The target was bleomycin resistance protein from Actinomycetota.

Target sequence: MAGLKRVAPIFPVRDLVTALEYYQRLGFTTRQYDGGSYGFASRDGVELHLGVVADHRPELRSSAYLFVDDADELAGEWRSAGVEVHPPQDTDWGQREGAVVDPDGNVLRFGSPLGA

Starting binder sequence: DEDIEAILEFADDLLEEFLKEYNGGFFNEDKSKPQLFRFFYAIETDNGEYFLQVDIEIDGDDVKVSIKIEKVPAGEHFNQ

Modelled complex:
């Protein structure tokens, strides 16, 4: 297989500043590209891109999955930051998985191995 | 082109995973209506940087997939 070095999902957003502030509350370090239509959120080696889409609709939502060390600890951190968190639950595929939904409807799922 | 081939292989894996999640009810959508899902990715290889767009249109039993790959011009990078 050829060498894909990095792959980052790009979440469509209606307003870049609002989206960057949301990801800052999640503990991401954020940057925006000059010109204000594209941004970056990174934390612990995870990178997400944010692209402004003027005609964004609920059907254009995207999702990404984070493998984390402790889904309950992360959920607690994000709830303490004032974020609505879908609480982690055990799944049939071996993960304890929660989720958050950003202001534009993008779903960031996160999970840790069962028993972690 | 090995980069394009690898990116298409990634897009195929993405589609397979999406369809498992969609058929398992993960997206909680009204399946009686046509639906459009659109995924964007920034991809880095040893030879450059690309944008990948995957559109998935679902209308009843009909699934239409379109894939667009755009190479970022030389001297431009996502991570500036």
């Amino acid at each position: 297989m050829a060498g894909l070095k990095r792959v980052a999902p790009i979440f469509p957003v209606r307003d870049l500043v609002t989206a960057l502030e949301y990801y800052q509350r999640l503990g991401f370090t954020t940057r925006q590209y000059d010109g204000g239509s594209y941004g970056f959120a990174s934390r612990d080696g995870v990178e997400l891109h944010l692209g402004v889409v003027a005609d964004h609709r609920p059907e254009l939502r995207s999702s990404a999955y984070l493998f984390v060390d402790d889904a309950d600890e992360l959920a607690g951190e994000w709830r303490s930051a004032g974020v609505e968190v879908h609480p982690p639950q055990d799944t049939d595929w071996g993960q304890r998985e929660g989720a958050v939904v950003d202001p534009d409807g993008n779903v960031l799922r996160f999970g840790s191995p069962l028993g972690a | 082109d090995e980069d394009i081939e690898a990116i298409l292989e990634f897009a195929d894996d993405l589609l397979e995973e999406f369809l498992k999640e969609y058929n398992g009810g993960f997206f909680n959508e009204d399946k009686s209506k046509p639906q459009l899902f659109r995924f964007f990715y920034a991809i880095e290889t040893d030879n450059g940087e690309y944008f990948l767009q995957v559109d998935i249109e679902i209308d009843g039993d009909d699934v239409k997939v379109s894939i667009k790959i755009e190479k970022v011009p030389a001297g431009e990078h996502f991570n500036q």

All structures were predicted, and the binding outcomes were computed from their interfaces rather than measured.

The first mutant combined F26S, A42I, T45Q and D46E in the binder. F26 had rested against target R109, T45 against target L4, and D46 had formed a salt bridge with target K5. A42, in the first strand, had made a backbone hydrogen bond with target A8 beside I10 and H49. With these substitutions, binding was expected to fall sharply relative to the starting design, which remained the incumbent. No reliable pose emerged, so crowding by the branched I42 was only one possible cause.

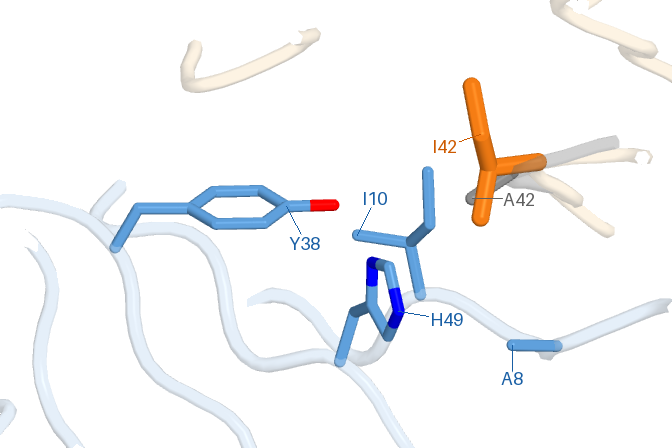
A42I near target A8, I10, Y38 and H49, with the old side chain gray, the new one orange and target residues blue. In every panel, a dashed line is a polar contact in that particular model; a bond that most other predictions lack is treated as absent in the text.

E2I, E29W and F37R replaced a loop salt bridge from E29 to target R61 and glancing contacts from E2 and F37 to target A2 and E59. Benchmarked against the incumbent, this mutant ranked about equally for predicted binding and was set aside. I2 met target A2 and R37 hydrogen-bonded to the target E59 backbone, but the salt bridge vanished and R37 approached the like-charged target R61. Gains and losses may have cancelled.

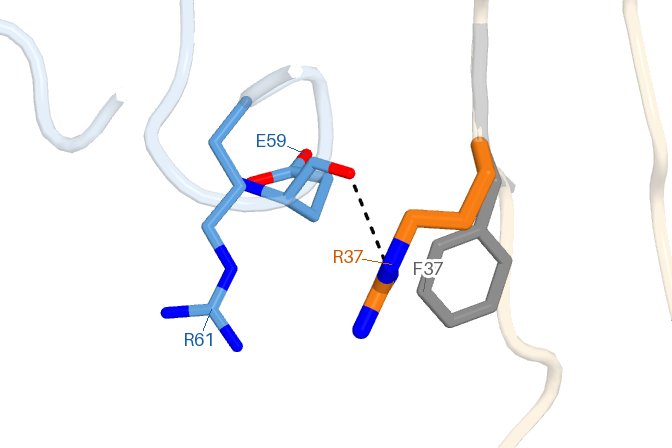
F37R beside target E59 and R61.

A6K altered a helix residue lying against target L4, and Y41F a strand residue covering target V7 and P9. The prediction was that the pair weakened binding, and it was dropped. Both new side chains kept the same partners, leaving the decline unexplained, although a charged lysine might suit a leucine neighbour poorly.

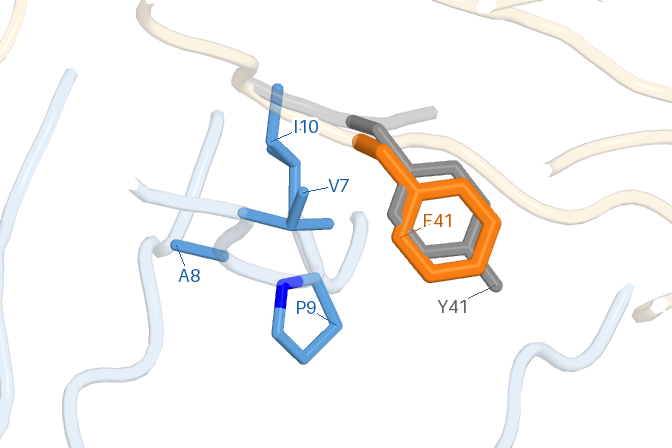
Y41F with target V7, A8, P9 and I10.

In the mutant carrying F37Y, H77D and F78Y, the original F37 and H77 had only brushed target E59 and Y33, while F78 in the terminal loop had packed against target F40 and H49. The substitutions made little difference to modelled binding and were not retained. D77 took over target Y33 from binder Q80, and Y78 lay against target Y38 and F40, suggesting that the loop had merely traded contacts.

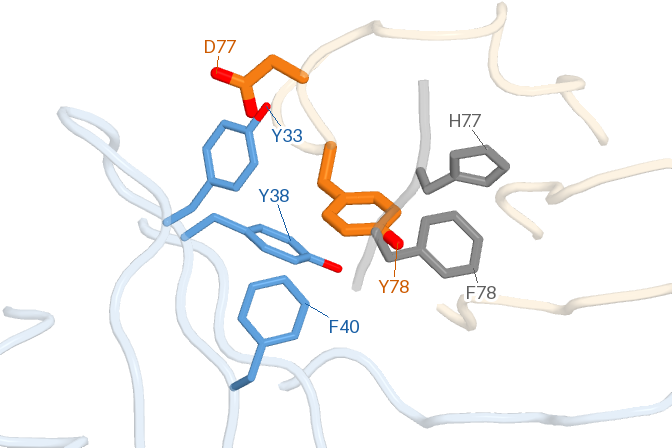
F78Y and H77D near target Y33, Y38 and F40, with the old binder laid onto the new pose.

F40R, Y41F and E76F were tested together. Binder F40 had paired its backbone with target I10 and packed against it, Y41 had covered target V7 and P9, and E76 had lacked a stable partner. This binder was predicted to hold the target more tightly and became the incumbent. R40 and F41 preserved their contacts and F76 grazed target Y33, while binder H77 reached target Y38 and F78 left target F40 for R6 and A8. The resettled loop may have helped. Y41F had now appeared in both a loss and a gain, so its own effect was unclear.

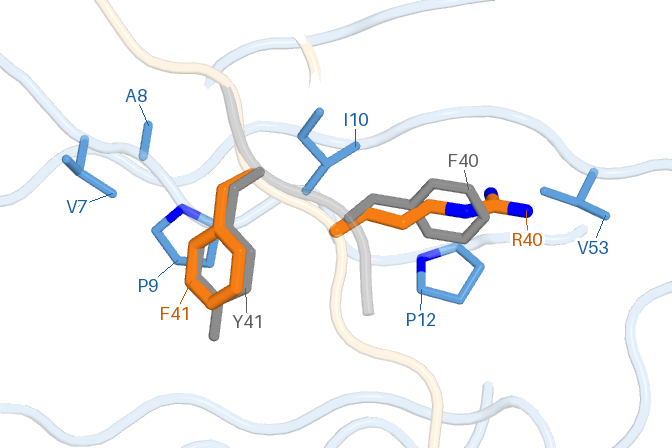
Y41F and F40R with target V7, A8, P9, I10, P12 and V53.

D3S, F26I, I43V and F78I came next. D3 had skimmed target A2, F26 had lain against target W93 and R109, I43 against target V7, and F78 against target R6, A8 and H49. The modelled complex was likely looser than the incumbent's, and the mutant was discarded. V43 kept its partner, but I26 only grazed target R109, I78 shifted to target Y38 while hydrogen-bonding to H49, and binder D46 lost its salt bridge. The smaller side chains perhaps covered the surface less well.

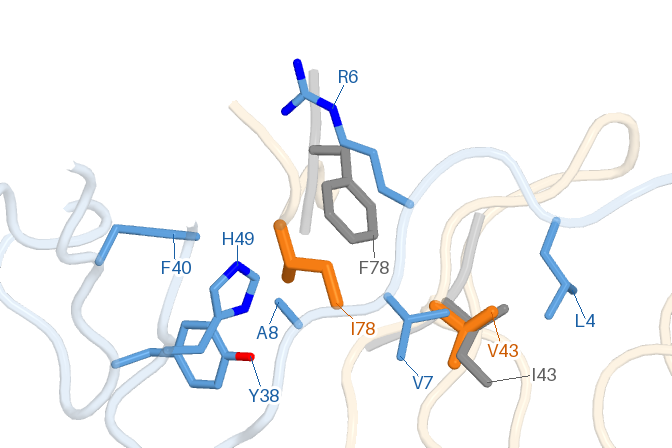
F78I and I43V with target L4, R6, V7, A8, Y38, F40 and H49.

Another mutant carried D1S, F26M, F39Q and H77S. D1 had made no lasting contact, F26 had packed against target W93 and R109, F39 had brushed target S62 and S63, and H77 had met target Y38 and H49. Binding was expected to increase, and this mutant became the incumbent. M26 retained target W93, while Q39 and S77 touched the target only lightly. Binder F76 now packed against target Y33 and Y38, and F51 also reached Y38. The small serine may have made room for these rings, though its effect was not isolated.

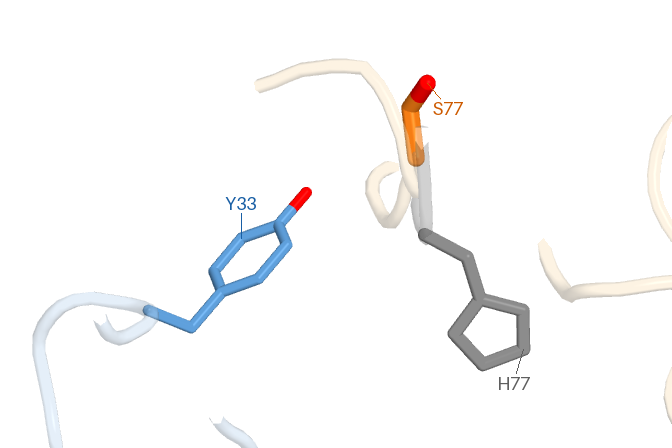
H77S near target Y33, with the old binder laid onto the new pose.

E29V changed a loop residue that by now only grazed target R61, and S66E a third-strand residue with no steady partner. Compared with the incumbent, the mutant ranked higher for predicted binding and replaced it. Neither position gained a contact, but binder F27 settled against target H86 and A99, and binder E21 replaced M26 against target W93. The benefit was probably indirect, perhaps through a repositioned loop.

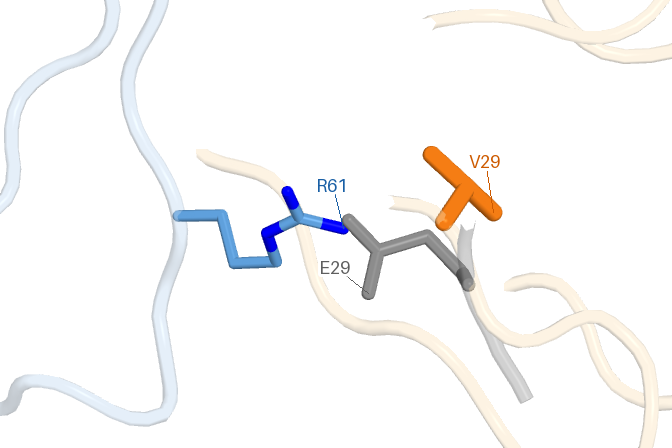
E29V near target R61, with the old binder laid onto the new pose.

D12E, E21A and F76Y followed. D12 had not engaged the target, whereas the helix residue E21 had packed against target W93 and formed a salt bridge with R109, and F76 had lain against target Y33 and Y38. The models suggested that the combination greatly weakened binding, and it was rejected. A21 lost both partners, Y76 only skimmed target Y33, and binder F27 left its patch. Removal of the charge pair plausibly contributed, as might the added hydroxyl at position 76.

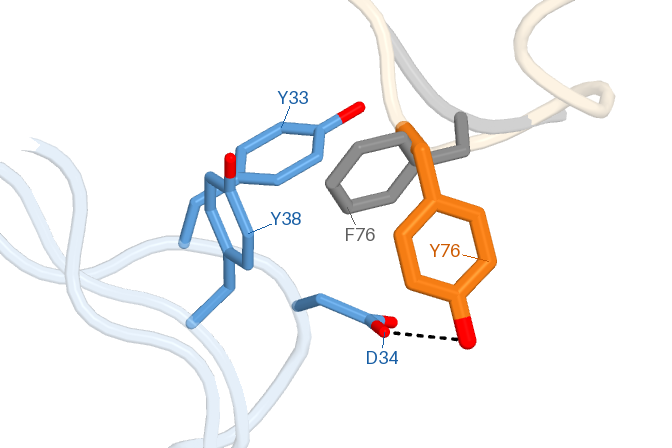
F76Y with target Y33, D34 and Y38.

F27L replaced the loop ring resting on target H86, A99 and V107, while E49Q changed a second-strand residue without a regular partner. Together they made predicted binding weaker and were not kept. L27 found no stable contact, and binder N28 and Q35 lost their hydrogen bonds to target R61. Leucine probably lacked the reach and flat face needed to hold this largely nonpolar patch.

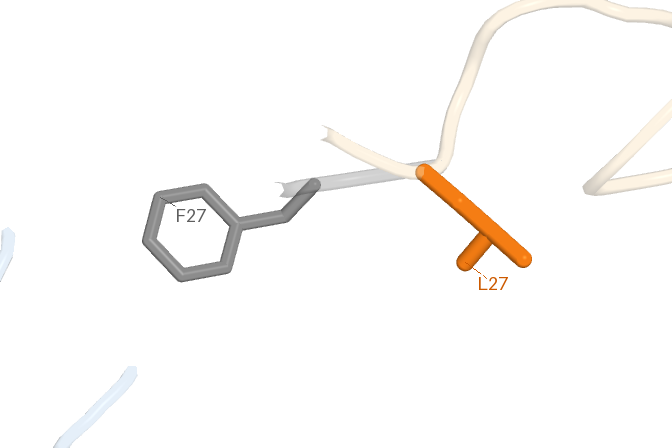
F27L, with the old binder laid onto the new pose and no target residue close enough to be drawn.

R40F restored the original residue against target I10, and E44I replaced a glutamate that had formed backbone hydrogen bonds and salt bridges with target K5 and R6. This binder was predicted to grip more loosely, so the incumbent stood. Backbone pairing survived and binder F40 additionally reached target P12, but I44 could form no salt bridge. The lost charge complementarity was a likely cost, although the reversion may also have mattered.

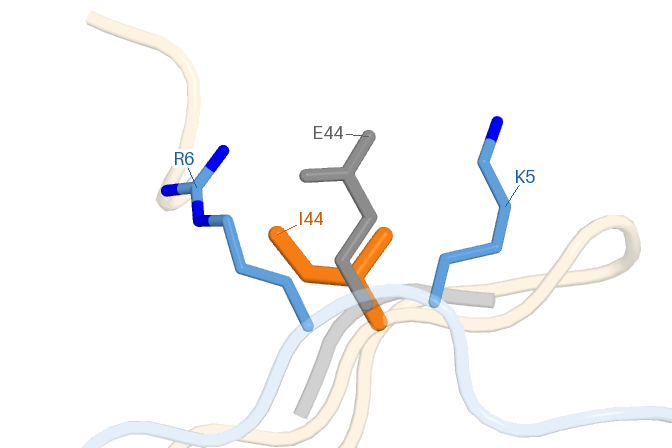
E44I beside target K5 and R6.

A6Y and F10M both lay in the first helix, where A6 had touched target L4 and F10 had covered target L4 and V7. The predicted complex was likely far looser, and neither substitution was carried forward. M10 kept its partners and Y6 spread over target A2, G3 and L4, yet binder E21 lost target W93 and F27 lost target H86 and A99. The bulky tyrosine may have displaced the helix, adding local contacts at the expense of distant ones.

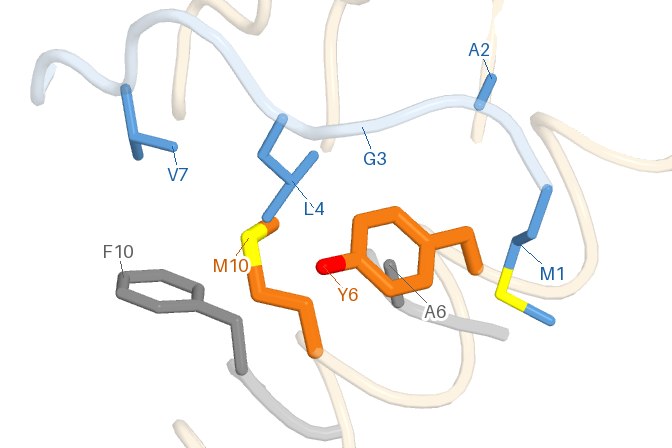
A6Y and F10M with target M1, A2, G3, L4 and V7.

D13N, F41I and A42V were then combined. D13 had no settled partner, F41 had covered target V7, A8 and P9, and A42 had paired with target A8 beside I10 and H49. Binding was expected to decrease steeply, leaving the incumbent in place. V42 kept the backbone bond, but I41 only grazed the target strand and binder F76 lost target Y38. Isoleucine seemed a poor replacement for the broad ring, and valine may have crowded the neighbouring terminal loop.

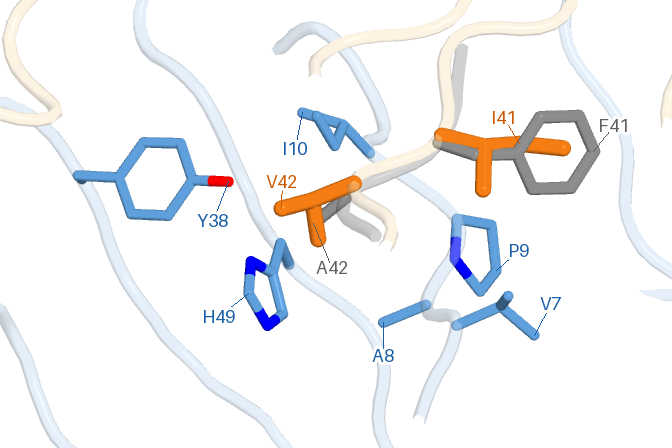
A42V and F41I with target V7, A8, P9, I10, Y38 and H49.

Another mutant comprised E9A, G24V, F41Q and T45I. E9 had no consistent contact in the incumbent, G24 had brushed target D92 and W93, F41 had spanned target V7 to P9, and T45 had skimmed target G3 to K5. It ranked below the incumbent for predicted binding and was dropped. V24 gained packing against target W93 and I45 against target A2 and L4, but Q41 retained only target V7. The new contacts apparently did not offset losses that included the aromatic cover.

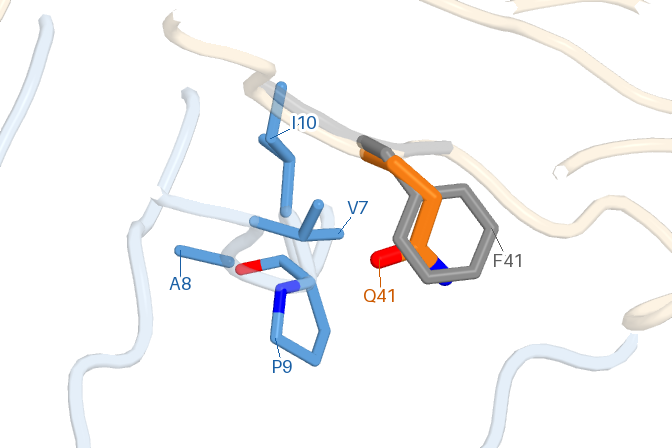
F41Q with target V7, A8, P9 and I10.

The next substitutions were N28T, L36V, F51W and Q80M. The backbones of N28 and L36 had hydrogen-bonded to target R61, with L36 also against target L60. F51 had touched target I10, and Q80 target R31 and Y33. The computed outcome was weaker binding, and the incumbent was kept. V36 and W51 held their packing partners, but both bonds to R61 disappeared and M80 moved to target F40. Branching near the backbone at positions 28 and 36 may have disturbed the hydrogen-bond geometry.

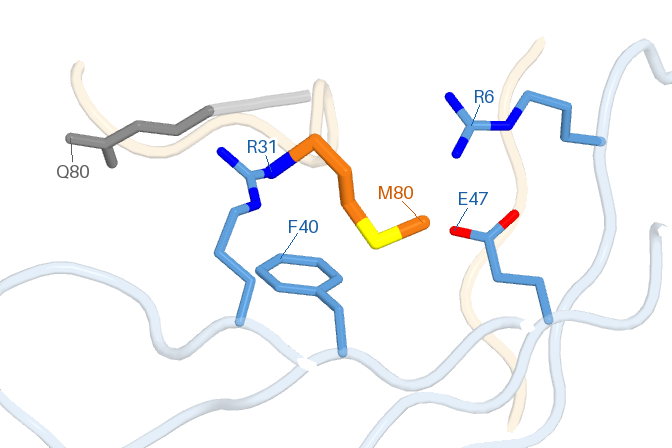
Q80M near target R6, R31, F40 and E47, with the old binder laid onto the new pose.

F41I, A42Q, T45V and F78H altered the ring over target V7 to P9, the alanine beside target I10 and H49, the threonine skimming target G3 to K5, and the ring against target Y38 and H49. They made modelled binding much weaker and were rejected. V45 gained target A2 and L4, but I41 retained only target V7 and H78 disengaged. Q42 kept its contacts, yet its bulk may again have encroached on the terminal loop.

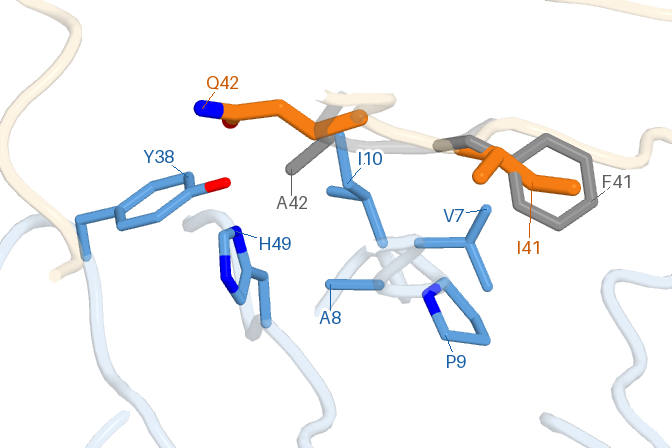
A42Q and F41I with target V7, A8, P9, I10, Y38 and H49.

Q39E changed a strand residue lightly touching target R61 to S63, and F76H the ring against target Y33 and Y38. This binder was predicted to bind about as tightly as the incumbent, which was retained. E39 hydrogen-bonded to target S63 and formed a salt bridge with target R109, whereas H76 lost its partners. A useful charge pair may have balanced the lost aromatic packing.

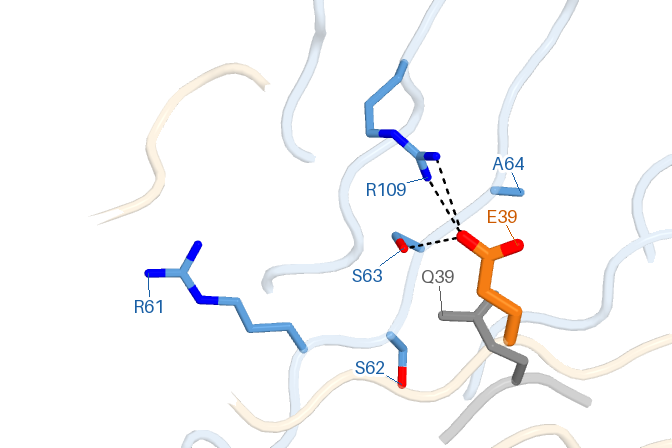
Q39E with target R61, S62, S63, A64 and R109.

I7L, E9V, D13V and E21D all fell in the first helix. I7 had grazed target L4, E9 and D13 had no steady partners, and E21 had engaged target W93 and R109. The modelled complex was likely much looser, and the mutant was discarded. D21 only brushed R109, and binder F27 left its patch. Aspartate was probably too short despite keeping the charge, and the valines, which suit helices poorly, may have added to the loss.

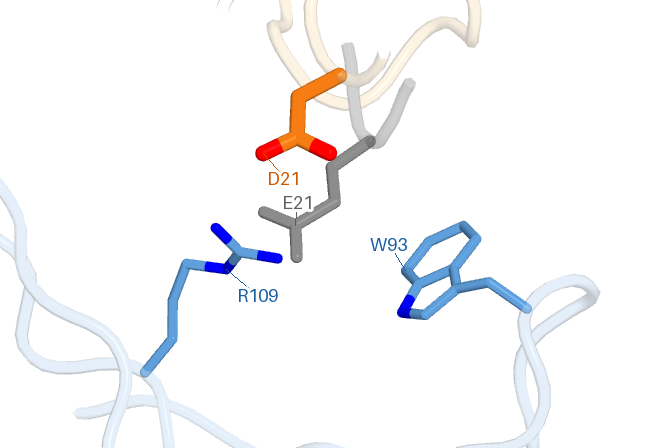
E21D near target W93 and R109.

R38E, E44H and F76Y were also combined. Binder R38 had packed against target L60 and bonded through its backbone to target R61 and S62, close to the like-charged target R57. E44 had formed salt bridges with target K5 and R6, and F76 had met target Y33 and Y38. Binding was expected to drop markedly, and the incumbent stood. E38 kept its contacts without the repulsion, but H44 lost the salt bridges and Y76 lost target Y38. As with E44I, removing the acid was a plausible cause, though not an isolated one.

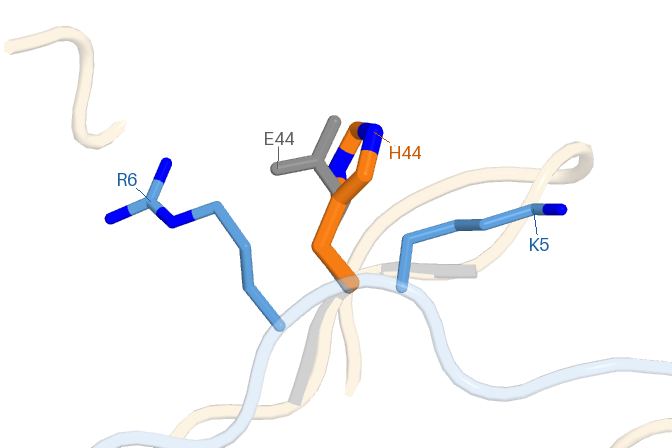
E44H beside target K5 and R6.

The best design was therefore the E29V and S66E mutant, which also inherited D1S, F26M, F39Q, F40R, Y41F, E76F and H77S. It ranked far above the starting design for predicted binding, with a confidently modelled interface.

Final binder sequence: SEDIEAILEFADDLLEEFLKEYNGGMFNVDKSKPQLFRQRFAIETDNGEYFLQVDIEIDGDDVKVEIKIEKVPAGFSFNQ

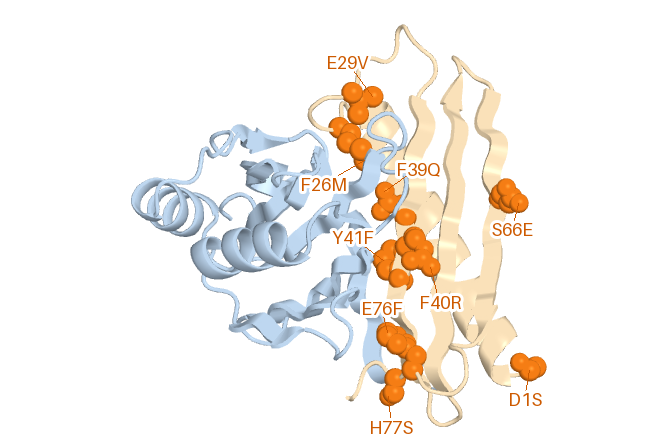
The final complex, with the target pale blue, the binder pale orange and side chains that differ from the start shown as orange spheres.

Overall, the predictions favored a binder strand whose backbone paired with target K5 to I10 through positions 40 to 44, and with target R61 through positions 36 and 38. Along it they favored an aromatic ring at 41 over target V7 to P9, a small alanine at 42 beside target I10 and H49, and glutamate at 44 facing target K5 and R6. On the helix, they favored alanine at 6 and phenylalanine at 10 near target L4, and the full length of glutamate at 21 to reach target W93 and R109. In the loops, they favored phenylalanine at 27 against target H86, A99 and V107, with rings at 76 and 78 around target Y33, Y38 and H49, although position 76 tolerated histidine alongside Q39E.

Because substitutions always came in groups, these preferences remained inferences. The predictions disfavored designs that enlarged positions 6 or 42, shortened or neutralized the glutamates at 21 and 44, or removed the rings at 27 and 41, even when those designs gained contacts elsewhere.